A tryptophan on a helix of the target, protein AF_2251 from Archaeoglobus fulgidus, was the landmark of this binding site. With nearby leucines it formed a hydrophobic patch, beside a loop carrying a valine, a glycine and an alanine. All structures and effects on binding came from a predictive model's calculations, and none was measured.

Target sequence: MEFIIISVGNEILSGDITNTNAAYMAKKLTRAGHKVKKIITIPDDVNIIAEEVRKASKEADFVLVTGGLGATHDDVTAEGIARAFNRKLVISKEVYEWLSKLSKNEEAVRKISSVPEGSEIVWNDVGAAPAFIVENVAVMPGVPAEMENTFEKILERFEKGEYHEEVVKVNGFEVKIVDKLNQVVRDNPDVEIGSYPKPGYVMVKFSGRDKEKVKKAVKQFEELLNDKR

Starting minibinder: QFNAPRYDIDDPDDLDAMTLEEARRFAAFFIRAVATLNGFSADGNEEGFDERQRRILRRIRERIAELQ

The binder had 68 residues, and every residue numbered higher than that below belongs to the target. At the start, the binder's second helix lay across the site. Its Phe29 bridged target Trp98 and Leu102 to Val126 and Gly127, while its Leu37 sat among Leu99, Leu102, Ser103, Ala108, Val109 and Ala128. Each mutant was built from, and compared with, the best design so far, called the parent sequence.

## Mutant 1

Pro5Ser and Ile9Val altered the binder's N-terminal loop, where Pro5 had no stable target contact and Ile9 rested against Lys101 and Leu102. Predicted binding was slightly improved, and both substitutions were kept. Ser5 reached target Trp123, Val9 preserved the isoleucine's contacts, and binder Asp8 gained a salt bridge to Lys101. Removing proline's backbone restraint may have helped the loop settle, although the two effects were not separated.

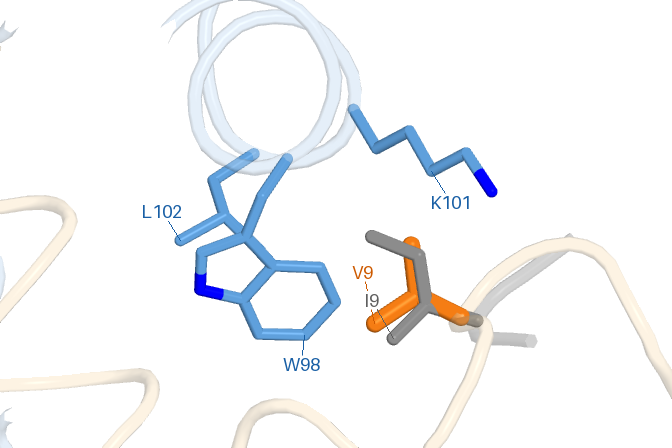
Ile9Val beside target Trp98, Lys101 and Leu102, with the old side chain gray, the new one orange and target residues blue. Only one of the repeated predictions is pictured each time, with dashes for its possible hydrogen bonds; some don't hold up in repeat predictions, and the text doesn't count them.

## Mutant 2

Glu21Asp, Glu46Thr and Glu66Ala replaced binder glutamates in the second helix, a loop and the third helix, none in regular contact with the target. Predicted affinity was essentially unchanged, so the parent sequence stayed. The new side chains found no partners either. Binder Leu37 lost contact with Leu99 and Leu102, at no evident cost.

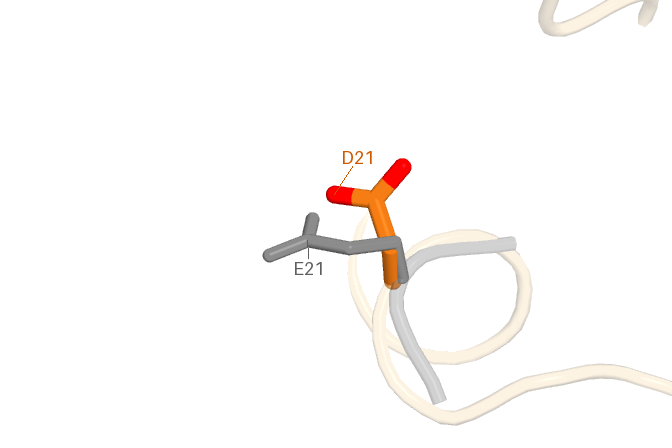
Glu21Asp, with no target residue near enough to draw.

## Mutant 3

Phe29Tyr and Leu37Val changed the binder's bridging ring and the leucine in the hydrophobic cluster, while Arg52Glu replaced a hydrogen-bond donor to the backbone of target Lys101. Predicted affinity fell sharply, and the mutant was discarded.

Tyr29 kept the ring's contacts and added a hydrogen bond to Trp98. Val37 retained a backbone hydrogen bond to Asn105 but otherwise touched only Ser103, and Glu52 engaged nothing. Valine was probably too short to fill the leucine's space, though either accompanying substitution could have contributed.

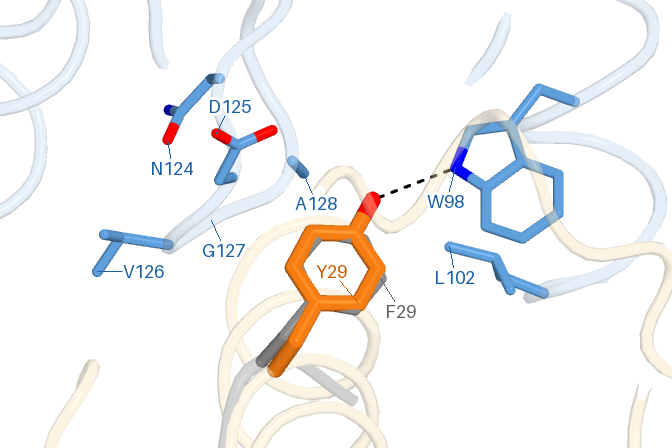
Phe29Tyr among target Trp98, Leu102 and the loop from Asn124 to Ala128.

## Mutant 4

Ser5Asn, Phe40Val and Glu46Ser all lay in binder loops. Of the old residues, only Ser5 had a consistent partner, target Trp123. The combination slightly outperformed the parent sequence in silico and replaced it. Asn5 lay against both Trp98 and Trp123, and binder Asn38 gained a hydrogen bond to Ser103, while positions 40 and 46 stayed off the interface. Asparagine's longer reach was one plausible source of the gain.

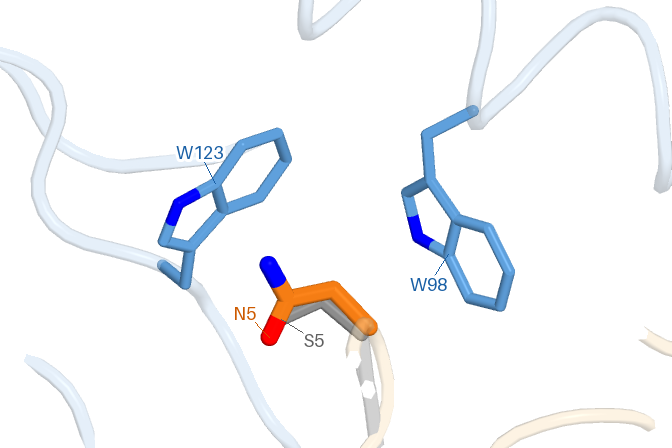
Ser5Asn with target Trp98 and Trp123.

## Mutant 5

Asn5Pro put proline back at the position touching both tryptophans, and Arg24Gln and Arg58Ala changed helical residues outside the interface. Predicted binding was reduced, and none was retained. Pro5 made no lasting contact, and binder Ala4 lost its backbone hydrogen bond to Asp125. New interactions, including a salt bridge from binder Arg6 to Glu94, apparently did not compensate for these losses.

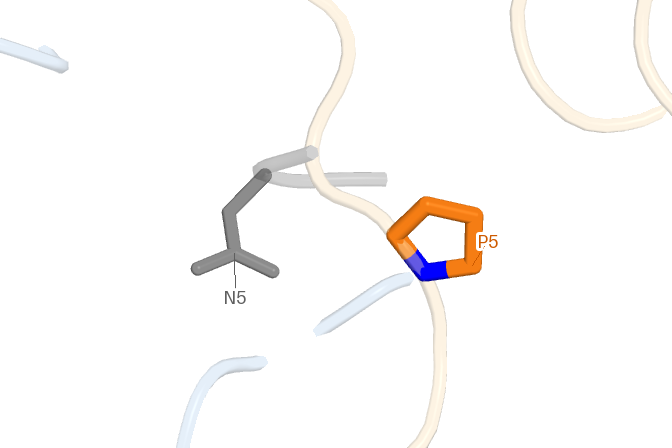
Asn5Pro, with the old binder overlaid on the new pose and no target residue within drawing range.

## Mutant 6

Asn3Lys and Tyr7Val changed loop residues that only grazed the target, near Asp125 and Trp98 respectively. Gln53Leu replaced a third-helix residue hydrogen-bonded to the backbone of Leu102. Predicted affinity held about level, leaving the parent sequence in place. Leu53 leaned on Leu102, and binder Asp50 formed a salt bridge with Lys104, which together may have offset the missing hydrogen bond.

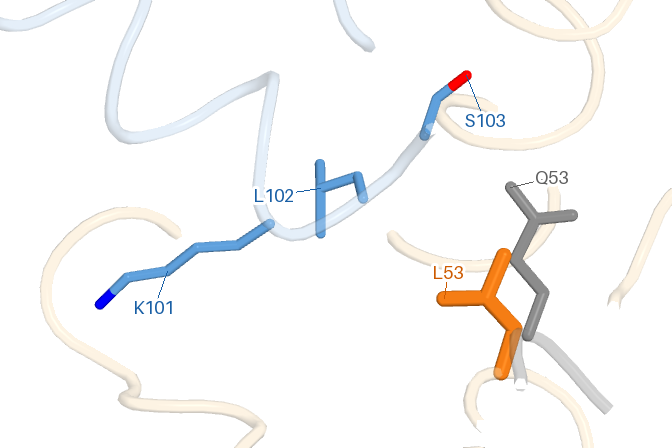
Gln53Leu beside target Lys101, Leu102 and Ser103.

## Mutant 7

Arg6Lys and Tyr7Phe in the N-terminal loop came with Glu62Ala in the third helix. Tyr7 had brushed target Trp98, and the others had no regular partner. Predicted affinity rose slightly, and all three were carried forward. Phe7 touched Trp98 just as lightly and nothing new formed, so the contacts did not explain the gain.

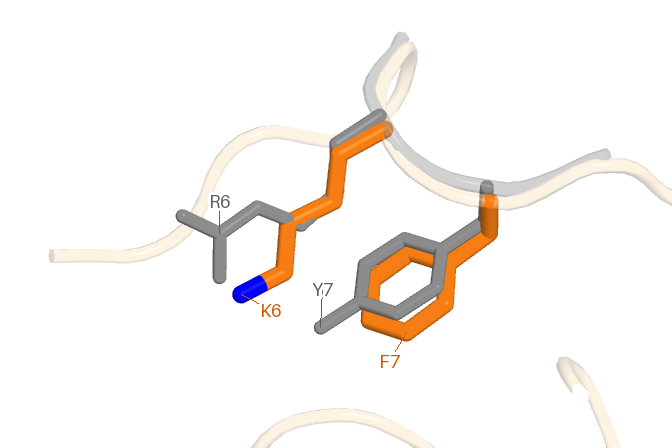
Tyr7Phe and Arg6Lys, with no target residue close enough to show.

## Mutant 8

Asn3Gln lengthened a side chain at the fringe of target Asp125, and Asn5Asp put a charge at the position touching Trp98 and Trp123. The pair was computed to be roughly neutral and was not adopted. Asp5 kept both tryptophan contacts despite lying near the like-charged Asp125. This suggested that size and shape mattered more here than the amide itself.

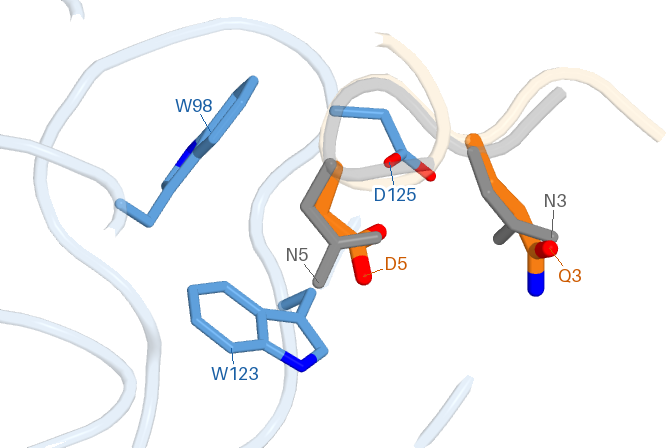
Asn5Asp and Asn3Gln near target Trp98, Trp123 and Asp125.

## Mutant 9

Asn5Pro, Phe7Tyr and Val40Phe restored three starting residues. Asn5 had lain against both tryptophans, Phe7 had skimmed Trp98, and Val40 had been free of the target. This mutant underperformed in silico and was dropped. Pro5 kept the tryptophan contacts this time, but binder Leu37 lost Leu99 and Asn38 lost its hydrogen bond to Ser103. A subtly different seating of the second helix may have been responsible.

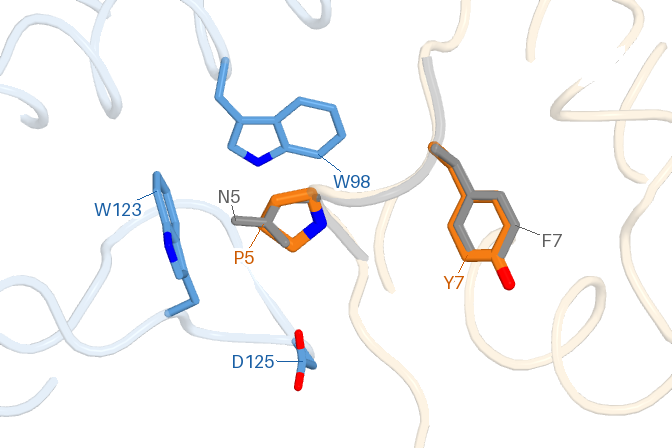
Asn5Pro and Phe7Tyr with target Trp98, Trp123 and Asp125.

## Mutant 10

Asp8Ile replaced the salt-bridge partner of target Lys101, and Phe29Arg replaced the bridging ring. Arg32Met changed a second-helix residue lying along Val126, Gly127 and Glu146. The set was computed to be strongly unfavorable and was rejected.

Ile8 had no stable contact, and Met32 shifted to Val143 and Glu146. Arg29 hydrogen-bonded to the backbone of Asn124 and Gly127 but lost Leu102. Burying a charge beside a hydrophobic patch is generally costly, and that may have compounded the loss of the salt bridge.

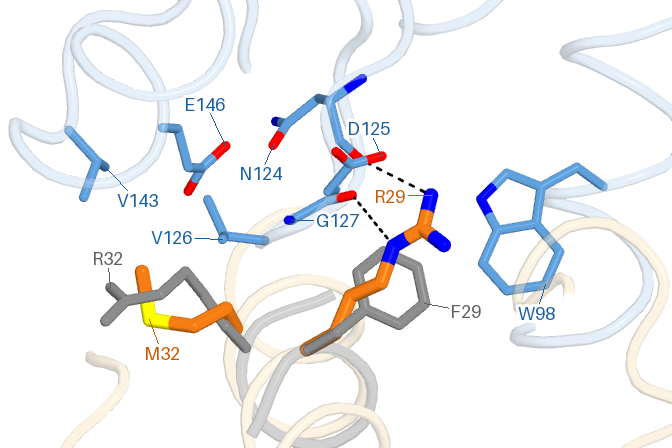
Phe29Arg and Arg32Met with target Trp98, Asn124 to Gly127, Val143 and Glu146.

## Mutant 11

Gln1Ser and Asn3Gln at the binder's N-terminus were combined with Arg59His in the third helix. Only Asn3 had approached the target, glancing off Asp125. Predicted affinity increased, and this became the parent sequence. Gln3 remained marginal, and Ser1 and His59 had no steady partners, so the contacts offered no explanation.

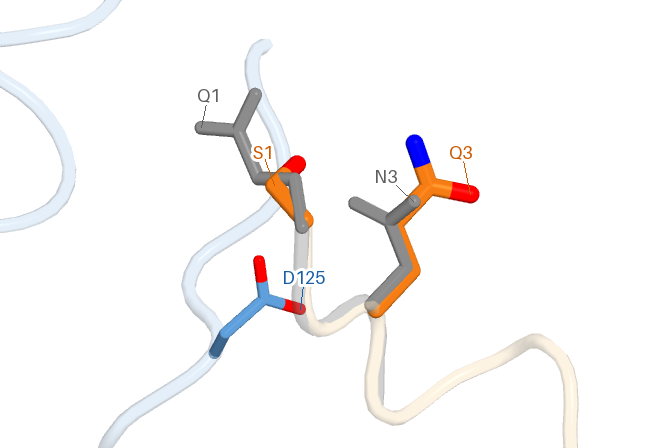
Asn3Gln and Gln1Ser with target Asp125.

## Mutant 12

Ala4Met, Asp8Tyr and Thr36Tyr each enlarged a binder side chain. Ala4 had made a backbone hydrogen bond to Asp125, Asp8 had paired with Lys101, and Thr36 had rested on Ala128. Predicted binding was greatly reduced, and the parent sequence stood.

Met4 kept the backbone bond, while Tyr8 touched Lys101 without the charge pairing. Tyr36 left Ala128 for Gly70 and Ile112, hydrogen-bonding to the backbone of Ala71. Binder Arg32 and Ala33 lost Gly127, and Phe26 lost Trp98, suggesting that the added bulk had nudged the helix out of place.

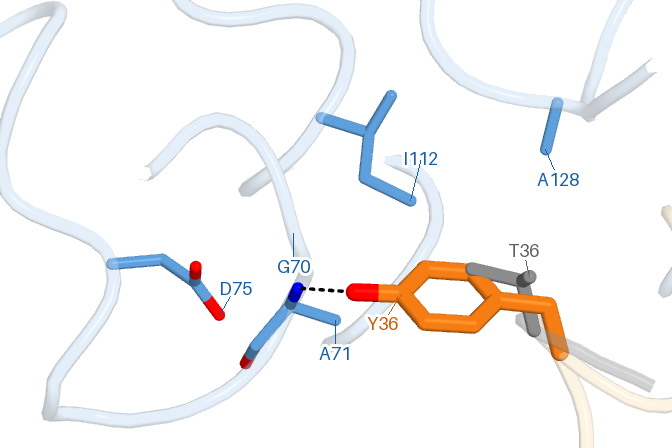
Thr36Tyr among target Gly70, Ala71, Asp75, Ile112 and Ala128.

## Mutant 13

Asp10Tyr changed a loop residue in faint contact with target Lys101. Arg32Asn shortened the side chain along Val126, Gly127 and Glu146, and Leu37Glu replaced the leucine in the hydrophobic cluster. Predicted affinity decreased steeply, and the substitutions were abandoned. The binder could no longer be placed reliably, so no new contacts could be assigned. A carboxylate in the leucine's nonpolar surroundings was a likely cause, though not an isolated one.

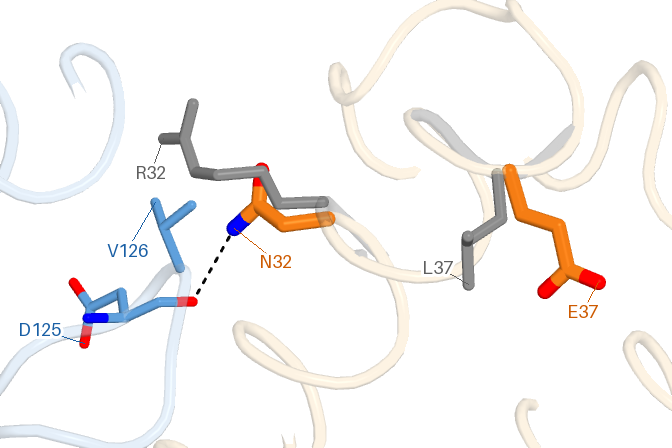
Leu37Glu and Arg32Asn with target Asp125 and Val126, the old binder overlaid on the new pose.

## Mutant 14

Arg24Glu, Glu47Asp and Arg54Lys altered binder positions with no persistent target contact. Predicted binding was effectively unchanged, and the parent sequence was retained. The replacements also stayed clear of the target, which probably explained why even a charge reversal was tolerated.

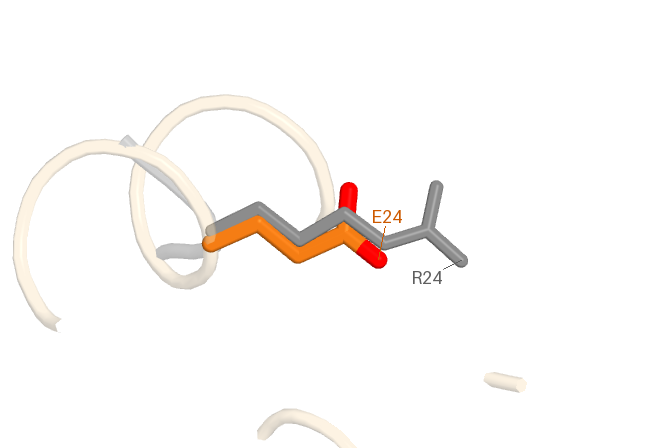
Arg24Glu, with no target residue near enough to appear.

## Mutant 15

Asn5Pro again replaced the neighbor of target Trp98 and Trp123, now alongside Ala17Gly and Arg24Gln at helical positions off the interface. A slight fall in predicted affinity followed, and the mutant was set aside. Pro5 still touched both rings, so lost packing was not the explanation. Proline's restricted backbone, or glycine's weak helix preference, could have been involved.

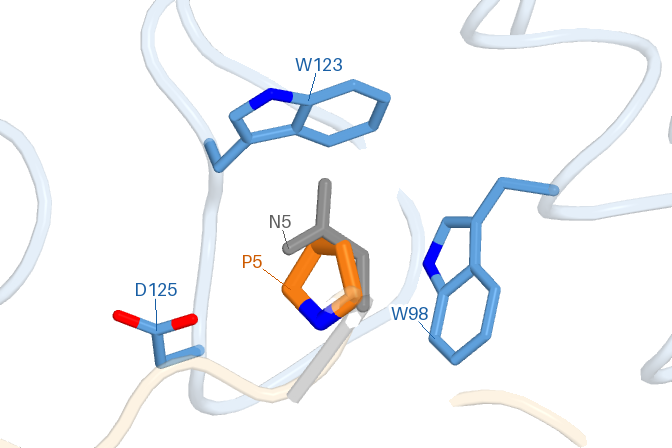
Asn5Pro beside target Trp98, Trp123 and Asp125.

## Mutant 16

Asn5Phe placed a ring where asparagine had met the two tryptophans, and Arg32His replaced the arginine along target Val126, Gly127 and Glu146. The pair was computed to be unfavorable and was not kept. Phe5 touched both tryptophans, while His32 kept Val126 and hydrogen-bonded to Glu146 but lost Gly127. Shorter and mostly neutral, histidine may have suited this acidic edge less well, though Phe5 could also have been at fault.

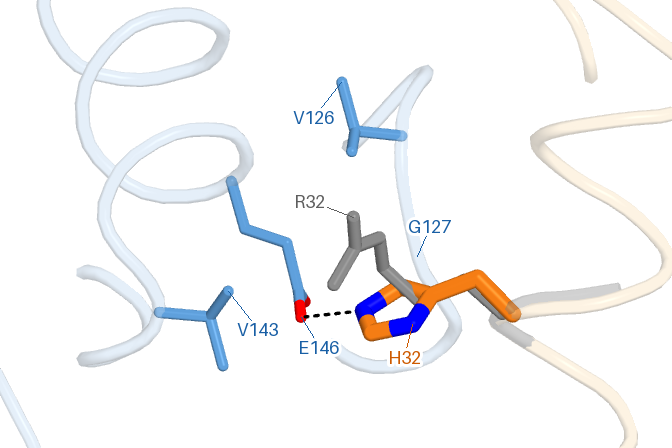
Arg32His with target Val126, Gly127, Val143 and Glu146.

## Mutant 17

Ala33Glu changed a second-helix residue lying against target Gly127 and Ala128. Arg52Phe and Gln53Tyr replaced the hydrogen-bond partners of the Lys101 and Leu102 backbone. The mutant underperformed by a wide margin in silico and was discarded. No dependable binding pose emerged. Glutamate probably lacked room against the target loop, and losing both third-helix hydrogen bonds may have added to the cost.

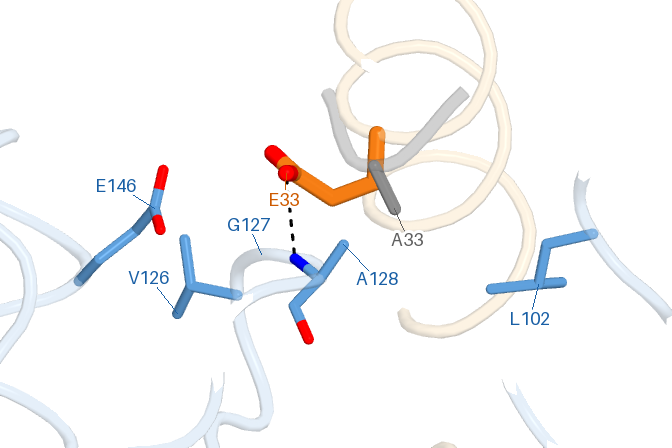
Ala33Glu with target Leu102, Val126, Gly127, Ala128 and Glu146.

## The resulting design

Mutant 11 was the best design overall, with a confidently modelled interface and predicted binding greatly improved over the start.

Final sequence: SFQANKFDVDDPDDLDAMTLEEARRFAAFFIRAVATLNGVSADGNSEGFDERQRRILRHIRARIAELQ

It carried Gln1Ser, Asn3Gln, Pro5Asn, Arg6Lys, Tyr7Phe, Ile9Val, Phe40Val, Glu46Ser, Arg59His and Glu62Ala. Every accepted mutant included a change in the N-terminal loop, and none altered the second helix.

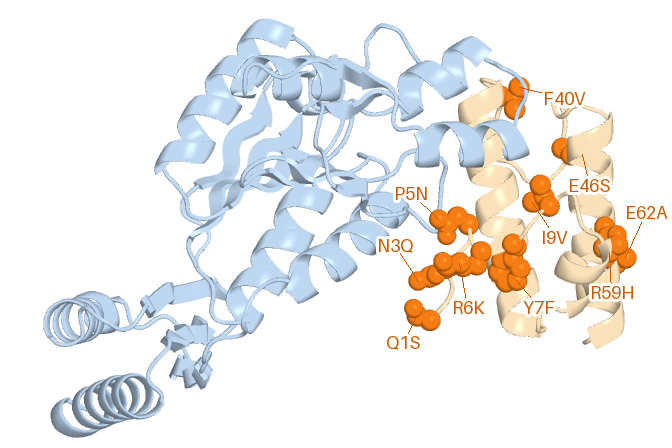
The final complex, with the target pale blue, the binder pale orange and side chains that differ from the start as orange spheres.

## What the predictions favored

The predictions favored a binder helix presenting phenylalanine at position 29 to target Trp98 and Leu102, and leucine at 37 to the cluster around Leu99 and Val109, supported by binder Phe26 and Phe30. Small residues at 33 and 36 fitted against the Gly127 and Ala128 loop, and arginine at 32 extended toward Glu146. Around this core, binder Asp8 paired with Lys101, Asn38 hydrogen-bonded to Ser103, and Arg52 and Gln53 engaged the target backbone, although leucine was tolerated at 53. In the N-terminal loop, the preferred arrangement had a backbone hydrogen bond from position 4 to Asp125 and a compact polar residue at 5 against Trp98 and Trp123.

Because substitutions came in groups, the individual warnings remained inferences. The predictions argued against proline at binder position 5, charge at 29, 33 or 37, a shorter side chain at 37, a bulky ring at 36, and giving up Asp8, Arg32 or Arg52.